# Fitting an antibody to KdpE

KdpE is a bacterial DNA-binding transcriptional activator. The target here came from Rhodobacterales and may represent a single domain of the protein. The binding site covered a helix, the loop and strand that follow it, and a helical patch near the C-terminus.

Target sequence: MQALLLEDDESTRTLYGECITGAGHKVIECDTLESAYAALRTHRIDVLVLDLVIGDTNCLSLAQFAGYAAPDAEIILVTGSGRFAQGEVLSEYPGINWMLRKPIAIGDLEALIEHADRRSSKLN

Starting antibody Fv: VH: QVQLVQSGAEVKKPGSSVKVSCKASGGSLSTRTIHWVRQAPGQGLEWIGRIFVFNGNKNYNQKFKGRATITADKSTSTAYMELSSLRSEDTAVYYCARIYVTSSSARFYWGQGTLVTVSS VL: QIQLTQSPSSLSASVGDRVTITCSASSSVGYVYWYQQKPGKAPKAWIYYTDELLSGVPSRFSGSGSGTDYTLTISSLQPEDFATYYCQQSRRGPLTFGGGTKVEIK

Modelled complex:
């Protein structure tokens, strides 16, 4: 698989990248919304790992665009805020498949990446 | 620039154990994966295992399961590989390596190697 | 565990020759890395993601391939290119290396 990883904190981005590459997948690292949009336009993306908050904004419009640009991709949203209930985000943005709260258990990310890999293999 | 500095060469007797250290300088290991690879004289590269230092998760080449133990100490930025029940076939140069590759990162750092000689 | 078979295991070539080294995987790996190793030294990363050159690698080197079959090509062999080259995969479980290809002076 090829994953899009959007996280603006370098240490956290590397942690998630280590998890995904350790499972044998390619990663496109993005630290801004602009780079994430560009990656979706120019690469085939099978799974997205998106930090909800990027700088002073959020990735929800990017997640909607990903539903158009990569309709078969799994979208995993990672949030550090307790303000967004999972049901509220998932009902308003039905293209988002999974939501994890920071600090995440890396085992949960590993499991979701493995799930996405199995789903991607069935679609091909 | 990150460097991986390994402990010095060792001469060991069959049946003993060796523990090779790998210290990172110029960076931390706390969120990183460290691989261990060996190369017998005149032979190719053979992967021993890895540790994901963040959570201590390890994977071993099945060939070395039960003999190899990979650990790390976050506070000293040092990874370790211990190989027990040594045989003459374990004579090799042992490398630690950081291999992390993404669209924006191509980080290949290899230690200088540690020669382990197993002879009676 | 994925087996990587490199071919040839060794070759002799003259300066200026075009050299092609192959790496064949027992199952699909999606991409490979290539390393150059000179005697007495640690392997040096040379090519990542099949076709991306590491910084400082001369443009006479190229990589290609997909699925199970990958190649490293040297368009015009230079004296400093005499070394052993290894492919490596990390798609499946244990990281594995090809057996190496030694490039020697004819």
């Amino acid at each position: 698989m090829q994953a899009l990883l959007l996280e603006d904190d370098e240490s956290t981005r590397t942690l998630y990248g280590e998890c995904i590459t350790g499972a044998g997948h390619k990663v496109i690292e993005c630290d801004t919304l602009e780079s994430a949009y560009a990656a979706l336009r120019t690469h085939r993306i099978d799974v997205l790992v998106l930090d909800l908050v990027i700088g002073d904004t959020n990735c929800l419009s990017l997640a909607q665009f990903a539903g158009y640009a990569a309709p078969d991709a799994e979208i995993i949203l990672v949030t550090g805020s307790g303000r967004f209930a999972q049901g509220e985000v998932l009902s308003e943005y039905p293209g988002i498949n999974w939501m994890l709260r920071k600090p995440i258990a890396i085992g949960d990310l590993e499991a979701l990446i493995e799930h996405a890999d199995r789903r991607s293999s069935k679609l091909n | 620039q990150v460097q991986l500095v390994q402990s010095g060469a060792e001469v060991k007797k069959p049946g003993s154990s060796v523990k090779v250290s790998c210290k990172a300088s110029g960076g931390s290991l706390s969120t990183r994966t460290i691989h261990w690879v060996r190369q017998a004289p005149g032979q190719g590269l053979e992967w021993i295992g890895r540790i994901f230092v963040f959570n201590g998760n390890k994977n071993y080449n099945q060939k070395f399961k039960g003999r190899a133990t990979i650990t790390a100490d976050k506070s000293t930025s040092t990874a370790y590989m211990e190989l027990s029940s040594l045989r003459s076939e374990d004579t090799a140069v042992y490398y630690c390596a950081r291999i992390y590759v993404t669209s924006s990162s191509a980080r290949f750092y290899w230690g200088q190697g540690t020669l382990v000689t197993v002879s009676s | 565990q994925i087996q990587l078979t490199q071919s040839p295991s060794s070759l002799s070539a003259s300066v200026g020759d075009r050299v092609t080294i192959t790496c064949s995987a027992s199952s699909s790996v999606g991409y490979v890395y290539w390393y150059q190793q000179k005697p007495g030294k640690a392997p040096k990363a040379w090519i990542y993601y099949t076709d991306e050159l590491l910084s400082g690698v001369p443009s006479r080197f190229s990589g290609s391939g997909s699925g199970t079959d990958y190649t490293l090509t040297i368009s015009s062999l230079q004296p400093e290119d005499f070394a052993t080259y290894y492919c490596q995969q990390s798609r499946r479980g244990p990281l594995t290396f090809g057996g190496g290809t030694k490039v020697e002076i004819k």

Residues are numbered sequentially along each chain, and those marked VH or VL belong to the antibody. Every structure and binding outcome below was computed, and none was checked by experiment.

In the starting model, VH Phe52 and Phe54 rested against target Leu15, while VH Thr33 and Arg98 engaged target Glu18. CDR-H3 ran alongside the target strand and hydrogen-bonded to its Glu29, and VL reached target Lys26 and Asp117. This design served as the first lead.

## The light chain flank

The first mutant, VL Arg91 to Lys, was predicted to bind less strongly than the current lead. The arginine in CDR-L3 had formed a salt bridge with target Asp117, whereas lysine only grazed target Ala23 and Gly24. Both side chains are positive, so the bridge probably depended on arginine's longer reach and broad guanidinium group.

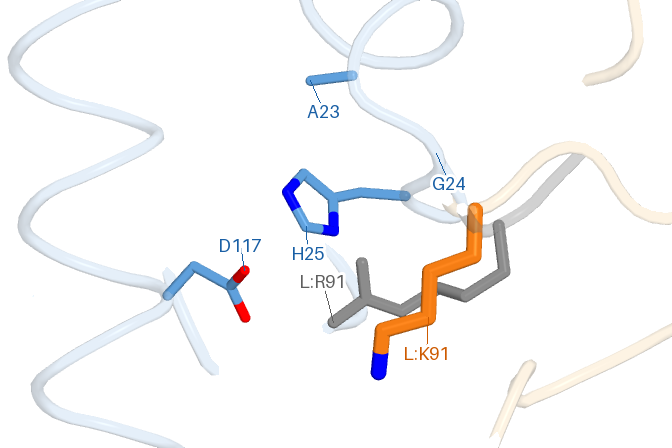
VL Arg91 to Lys, with the old side chain in gray, the new one in orange, and target Ala23, Gly24, His25 and Asp117 in blue. The close-ups each come from a single predicted structure, whose polar contacts are dashed; some don't hold up in repeat predictions, and the text doesn't count them.

The takeaway for VL Leu54 to Gln was that predicted binding deteriorated. Neither residue at this CDR-L2 position kept in contact with the target. Elsewhere, VH Phe52 gained packing against target Ile106 and VH Tyr100 lost it against target Thr14, but these distant shifts did not clearly explain the result.

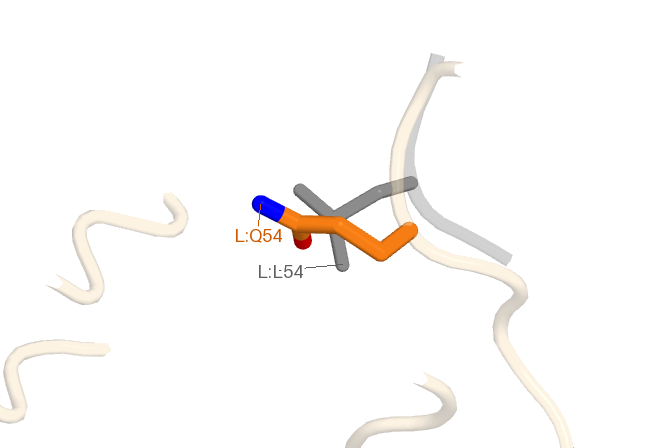
VL Leu54 to Gln, with no target residue near enough to be drawn.

## The hydrophobic patch and the strand

Taken on its own, VH Phe54 to Tyr appeared neutral for modelled binding, and the lead kept phenylalanine. Both rings lay against target Leu15 and Ile106. The added hydroxyl found no partner, suggesting that the ring did the work at this CDR-H2 position.

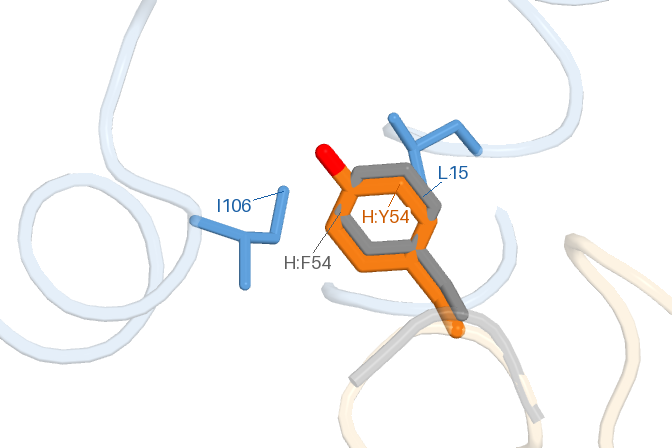
VH Phe54 to Tyr, with target Leu15 and Ile106.

Changing VH Ser103 to Gly left the antibody a weaker predicted binder. The backbone hydrogen bond to target Val27 survived, but the packing against target Ile28 and the hydrogen bond to the Glu29 backbone disappeared. Neighboring VH Ser104 also let go of target Glu29. Besides removing a useful hydroxyl, glycine may have loosened this stretch of CDR-H3.

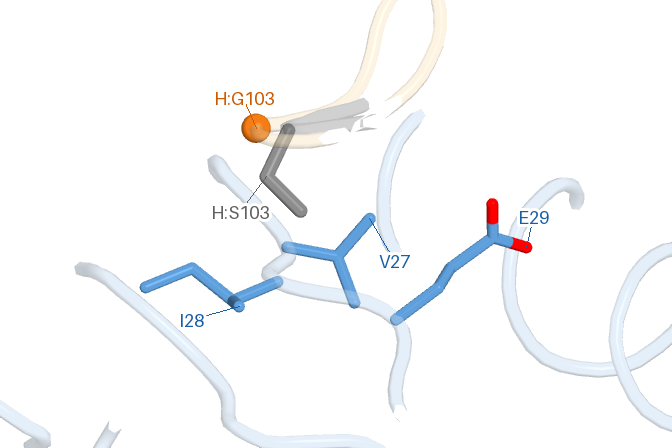
VH Ser103 to Gly, with target Val27, Ile28 and Glu29.

For the VH Thr102 to Met mutant, computed binding was far weaker than that of the current lead. Threonine had nestled against target Val27 and Glu29 and hydrogen-bonded to the latter. The methionine complex could not be modelled reliably, so its contacts were unknown. A longer side chain without a hydroxyl was plausibly a poor match for this close, partly polar spot.

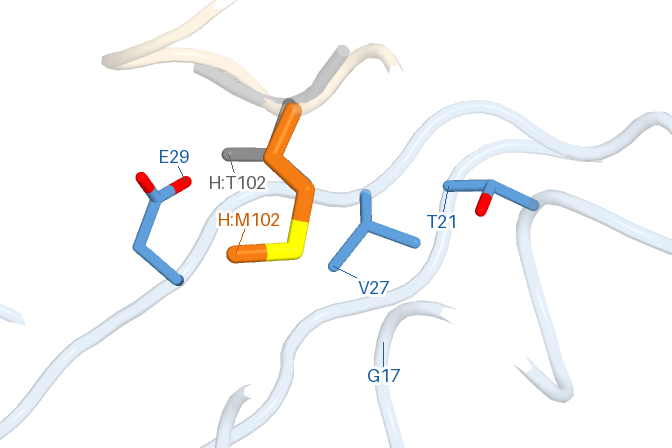
VH Thr102 to Met, with target Gly17, Thr21, Val27 and Glu29.

The VL Tyr31 to Leu mutant was predicted to bind far less strongly than the current lead. The CDR-L1 tyrosine had lain against target Lys26, and leucine gave no trustworthy binding arrangement. An aromatic ring offers a flat surface for lysine's long side chain, which branched leucine may have been unable to replace.

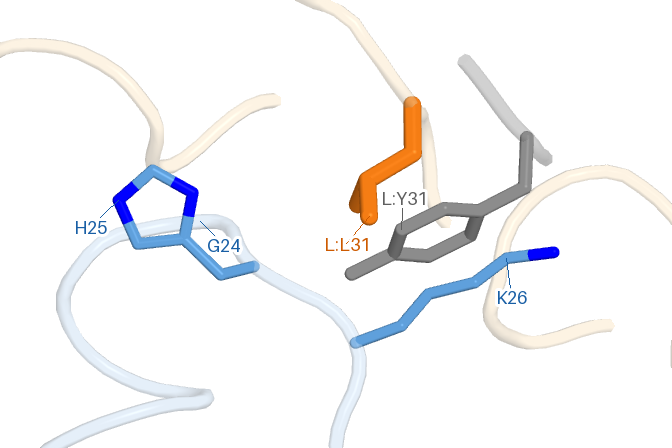
VL Tyr31 to Leu, with target Gly24, His25 and Lys26.

## The helix face around target Glu18

For VH Thr33 to His, the upshot was that predicted binding improved, and this mutant became the current lead. Histidine kept the hydrogen bond from CDR-H1 to target Glu18 and also packed against that residue. VH Arg50 now touched target Gly22 and hydrogen-bonded to its backbone. The imidazole ring seemed to fill more space while preserving the polar contact.

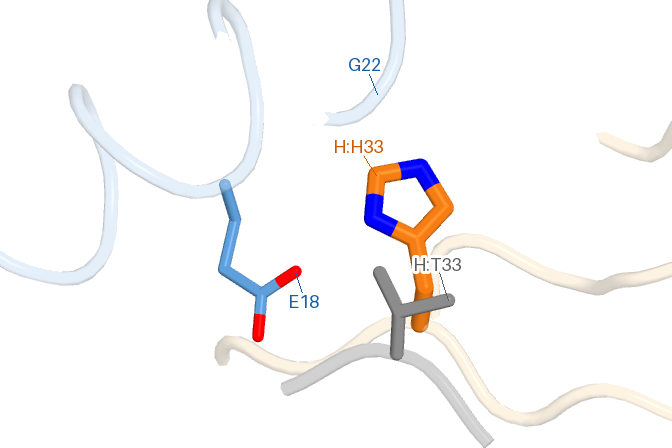
VH Thr33 to His, with target Glu18 and Gly22.

As a single change to that lead, VH Val101 to Trp appeared to strongly disfavor binding in the model. Valine had only brushed target Thr21, yet with tryptophan the antibody could not be placed with any certainty. So light a contact did not explain the drop, though the bulky indole may have disturbed the shape of CDR-H3.

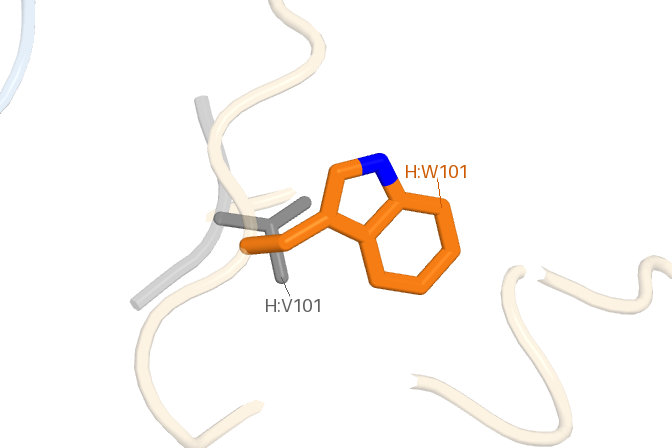
VH Val101 to Trp, with no target residue close enough to show.

Swapping VH Tyr100 to Glu made for a weaker predicted binder. Tyrosine had spanned helix and strand, resting on target Gly17 and Glu18 and hydrogen-bonding to target Glu29. Glutamate made no lasting contact. VH Thr102 and Ser103 lost their hydrogen bonds to target Glu29, and VH Arg32 replaced VH Arg98 in the salt bridge to target Glu18. The new negative charge was probably repelled by these target glutamates.

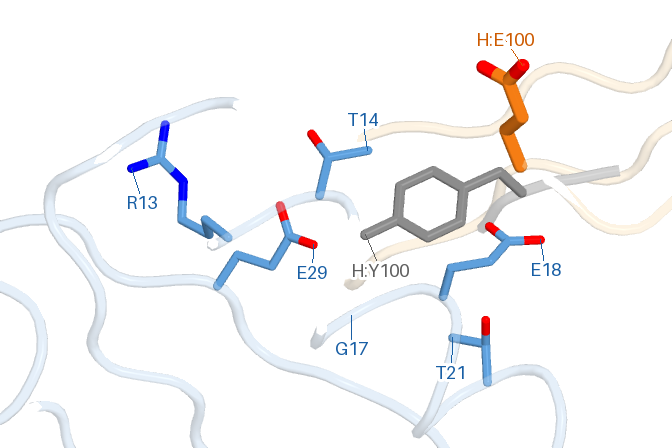
VH Tyr100 to Glu, with target Arg13, Thr14, Gly17, Glu18, Thr21 and Glu29.

With VH His33 to Arg, computed binding was far weaker than the current lead's. Arginine touched target Glu18 and Gly22, but its hydrogen bond went to the Glu18 backbone and no salt bridge formed. VH Arg50 also stopped packing against target Gly22. Despite its complementary charge, arginine was probably too long to meet the carboxylate from here.

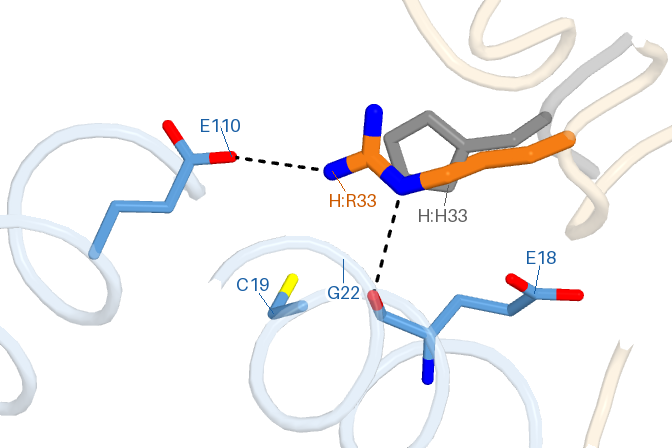
VH His33 to Arg, with target Glu18, Cys19, Gly22 and Glu110.

## The hydrophobic patch and the target loop

VH Phe54 to Tyr, now tested alongside VH His33, was predicted to bind about as strongly as the current lead. Either ring again covered target Leu15 and Ile106, with no evident benefit from the hydroxyl, and phenylalanine stayed.

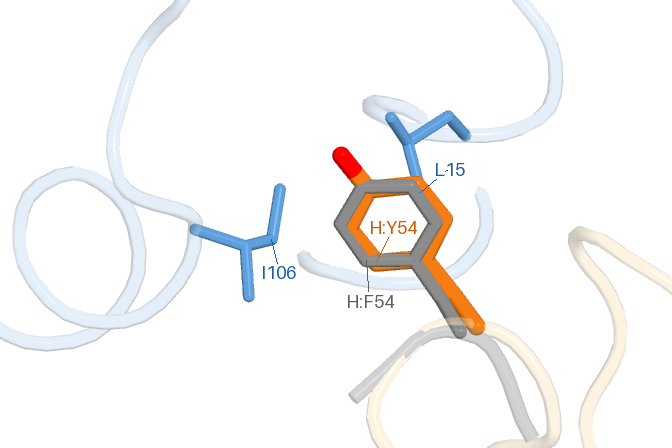
VH Phe54 to Tyr, beside target Leu15 and Ile106.

The takeaway for VL Arg92 to Gly was that modelled binding improved, making this mutant the current lead. Arginine had made no sustained contact, whereas the glycine backbone hydrogen-bonded to the backbone of target Ala23. VL Tyr31 also settled against target Gly24 and bonded to its backbone, while the salt bridge to target Glu18 passed from VH Arg98 to VH Arg32. Glycine's small size and flexibility probably let CDR-L3 approach the target loop more closely.

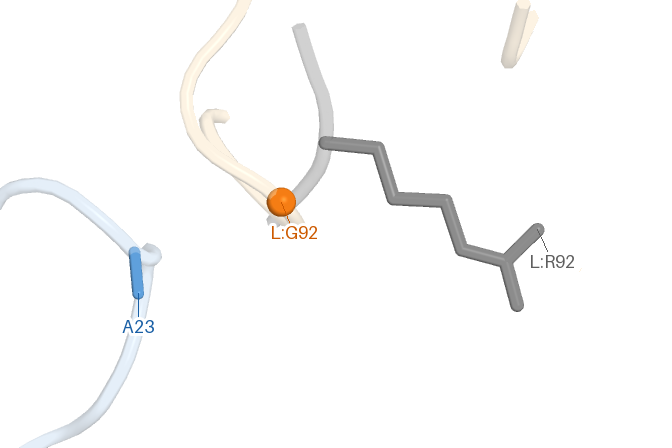
VL Arg92 to Gly, with target Ala23.

By itself, VH Phe52 to Trp appeared to leave predicted binding about the same, and it was not carried forward. In the lead, phenylalanine touched target Leu15, Glu18, Cys19 and Ile106. Tryptophan kept these contacts and also reached target Glu110. There was apparently room for a larger ring, but little to gain from extending it toward a charged residue.

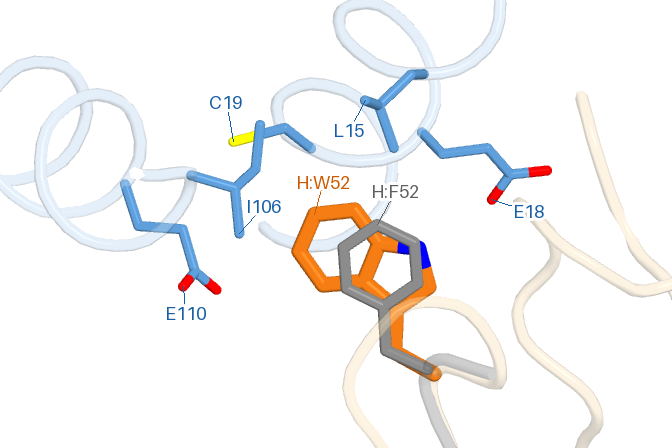
VH Phe52 to Trp, with target Leu15, Glu18, Cys19, Ile106 and Glu110.

## CDR-H1 against the helix

Changing VH His33 to Arg, now with VL Gly92 in place, left a far weaker predicted binder. Where histidine had held target Glu18, arginine merely skimmed target Glu18, Cys19 and Gly22. The Glu18 salt bridge reverted from VH Arg32 to VH Arg98, and VL Tyr31 lost its hold on target Gly24. The long side chain may have disturbed the seating of both chains.

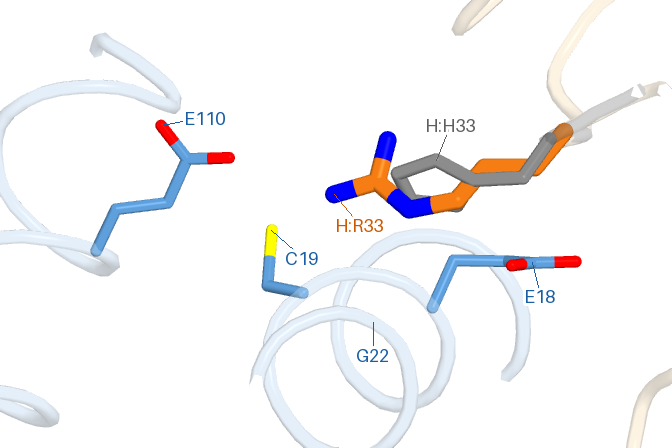
VH His33 to Arg, beside target Glu18, Cys19, Gly22 and Glu110.

For the VH His33 to Val mutant, expected binding was far below that of the current lead. Histidine had both packed against and hydrogen-bonded to target Glu18, while valine yielded no dependable model of the complex. Valine resembles the original threonine in shape but lacks its hydroxyl, suggesting that this position needed a hydrogen-bonding group as well as a suitable size.

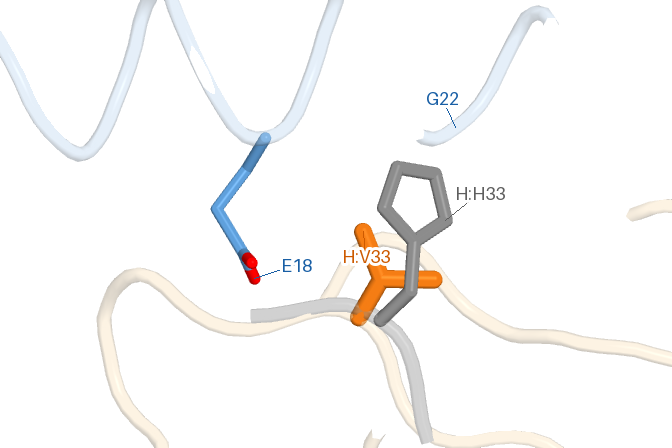
VH His33 to Val, with target Glu18 and Gly22.

## The whole interface

The best design carried two substitutions, VH Thr33 to His and VL Arg92 to Gly. It was predicted to bind far better than the starting antibody, and its interface was modelled with confidence.

Final antibody Fv: VH: QVQLVQSGAEVKKPGSSVKVSCKASGGSLSTRHIHWVRQAPGQGLEWIGRIFVFNGNKNYNQKFKGRATITADKSTSTAYMELSSLRSEDTAVYYCARIYVTSSSARFYWGQGTLVTVSS VL: QIQLTQSPSSLSASVGDRVTITCSASSSVGYVYWYQQKPGKAPKAWIYYTDELLSGVPSRFSGSGSGTDYTLTISSLQPEDFATYYCQQSRGGPLTFGGGTKVEIK

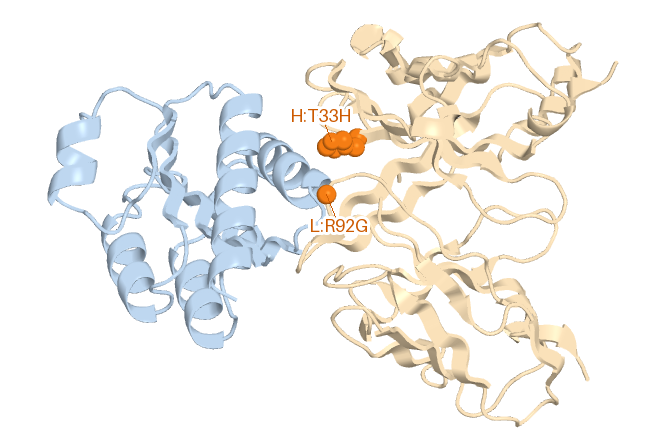
The final complex, with the target in pale blue, the antibody in pale orange and the side chains that differ from the start as orange spheres.

Against the target helix, the predictions favored a moderately sized hydrogen-bonding residue at VH 33, with histidine the best of those tried, and a nearby arginine to pair with target Glu18. Aromatic rings at VH 52 and 54 covered target Leu15 and Ile106, where larger versions brought no clear gain. Along the strand, the preferred residues were VH Tyr100, Thr102 and Ser103, whose hydroxyls suited target Glu29 and its backbone. On VL, the models favored tyrosine at 31 against target Gly24 and Lys26, arginine at 91 for target Asp117, and glycine at 92 beside target Ala23.

The predictions argued against arginine or valine at VH 33, a negative charge at VH 100, bulky replacements at VH 101 and 102, and glycine at VH 103. They also disfavored leucine at VL 31, lysine at VL 91 and, for unclear reasons, glutamine at VL 54. Overall, they favored well-placed hydrogen bonds and a close backbone fit over added bulk or charge.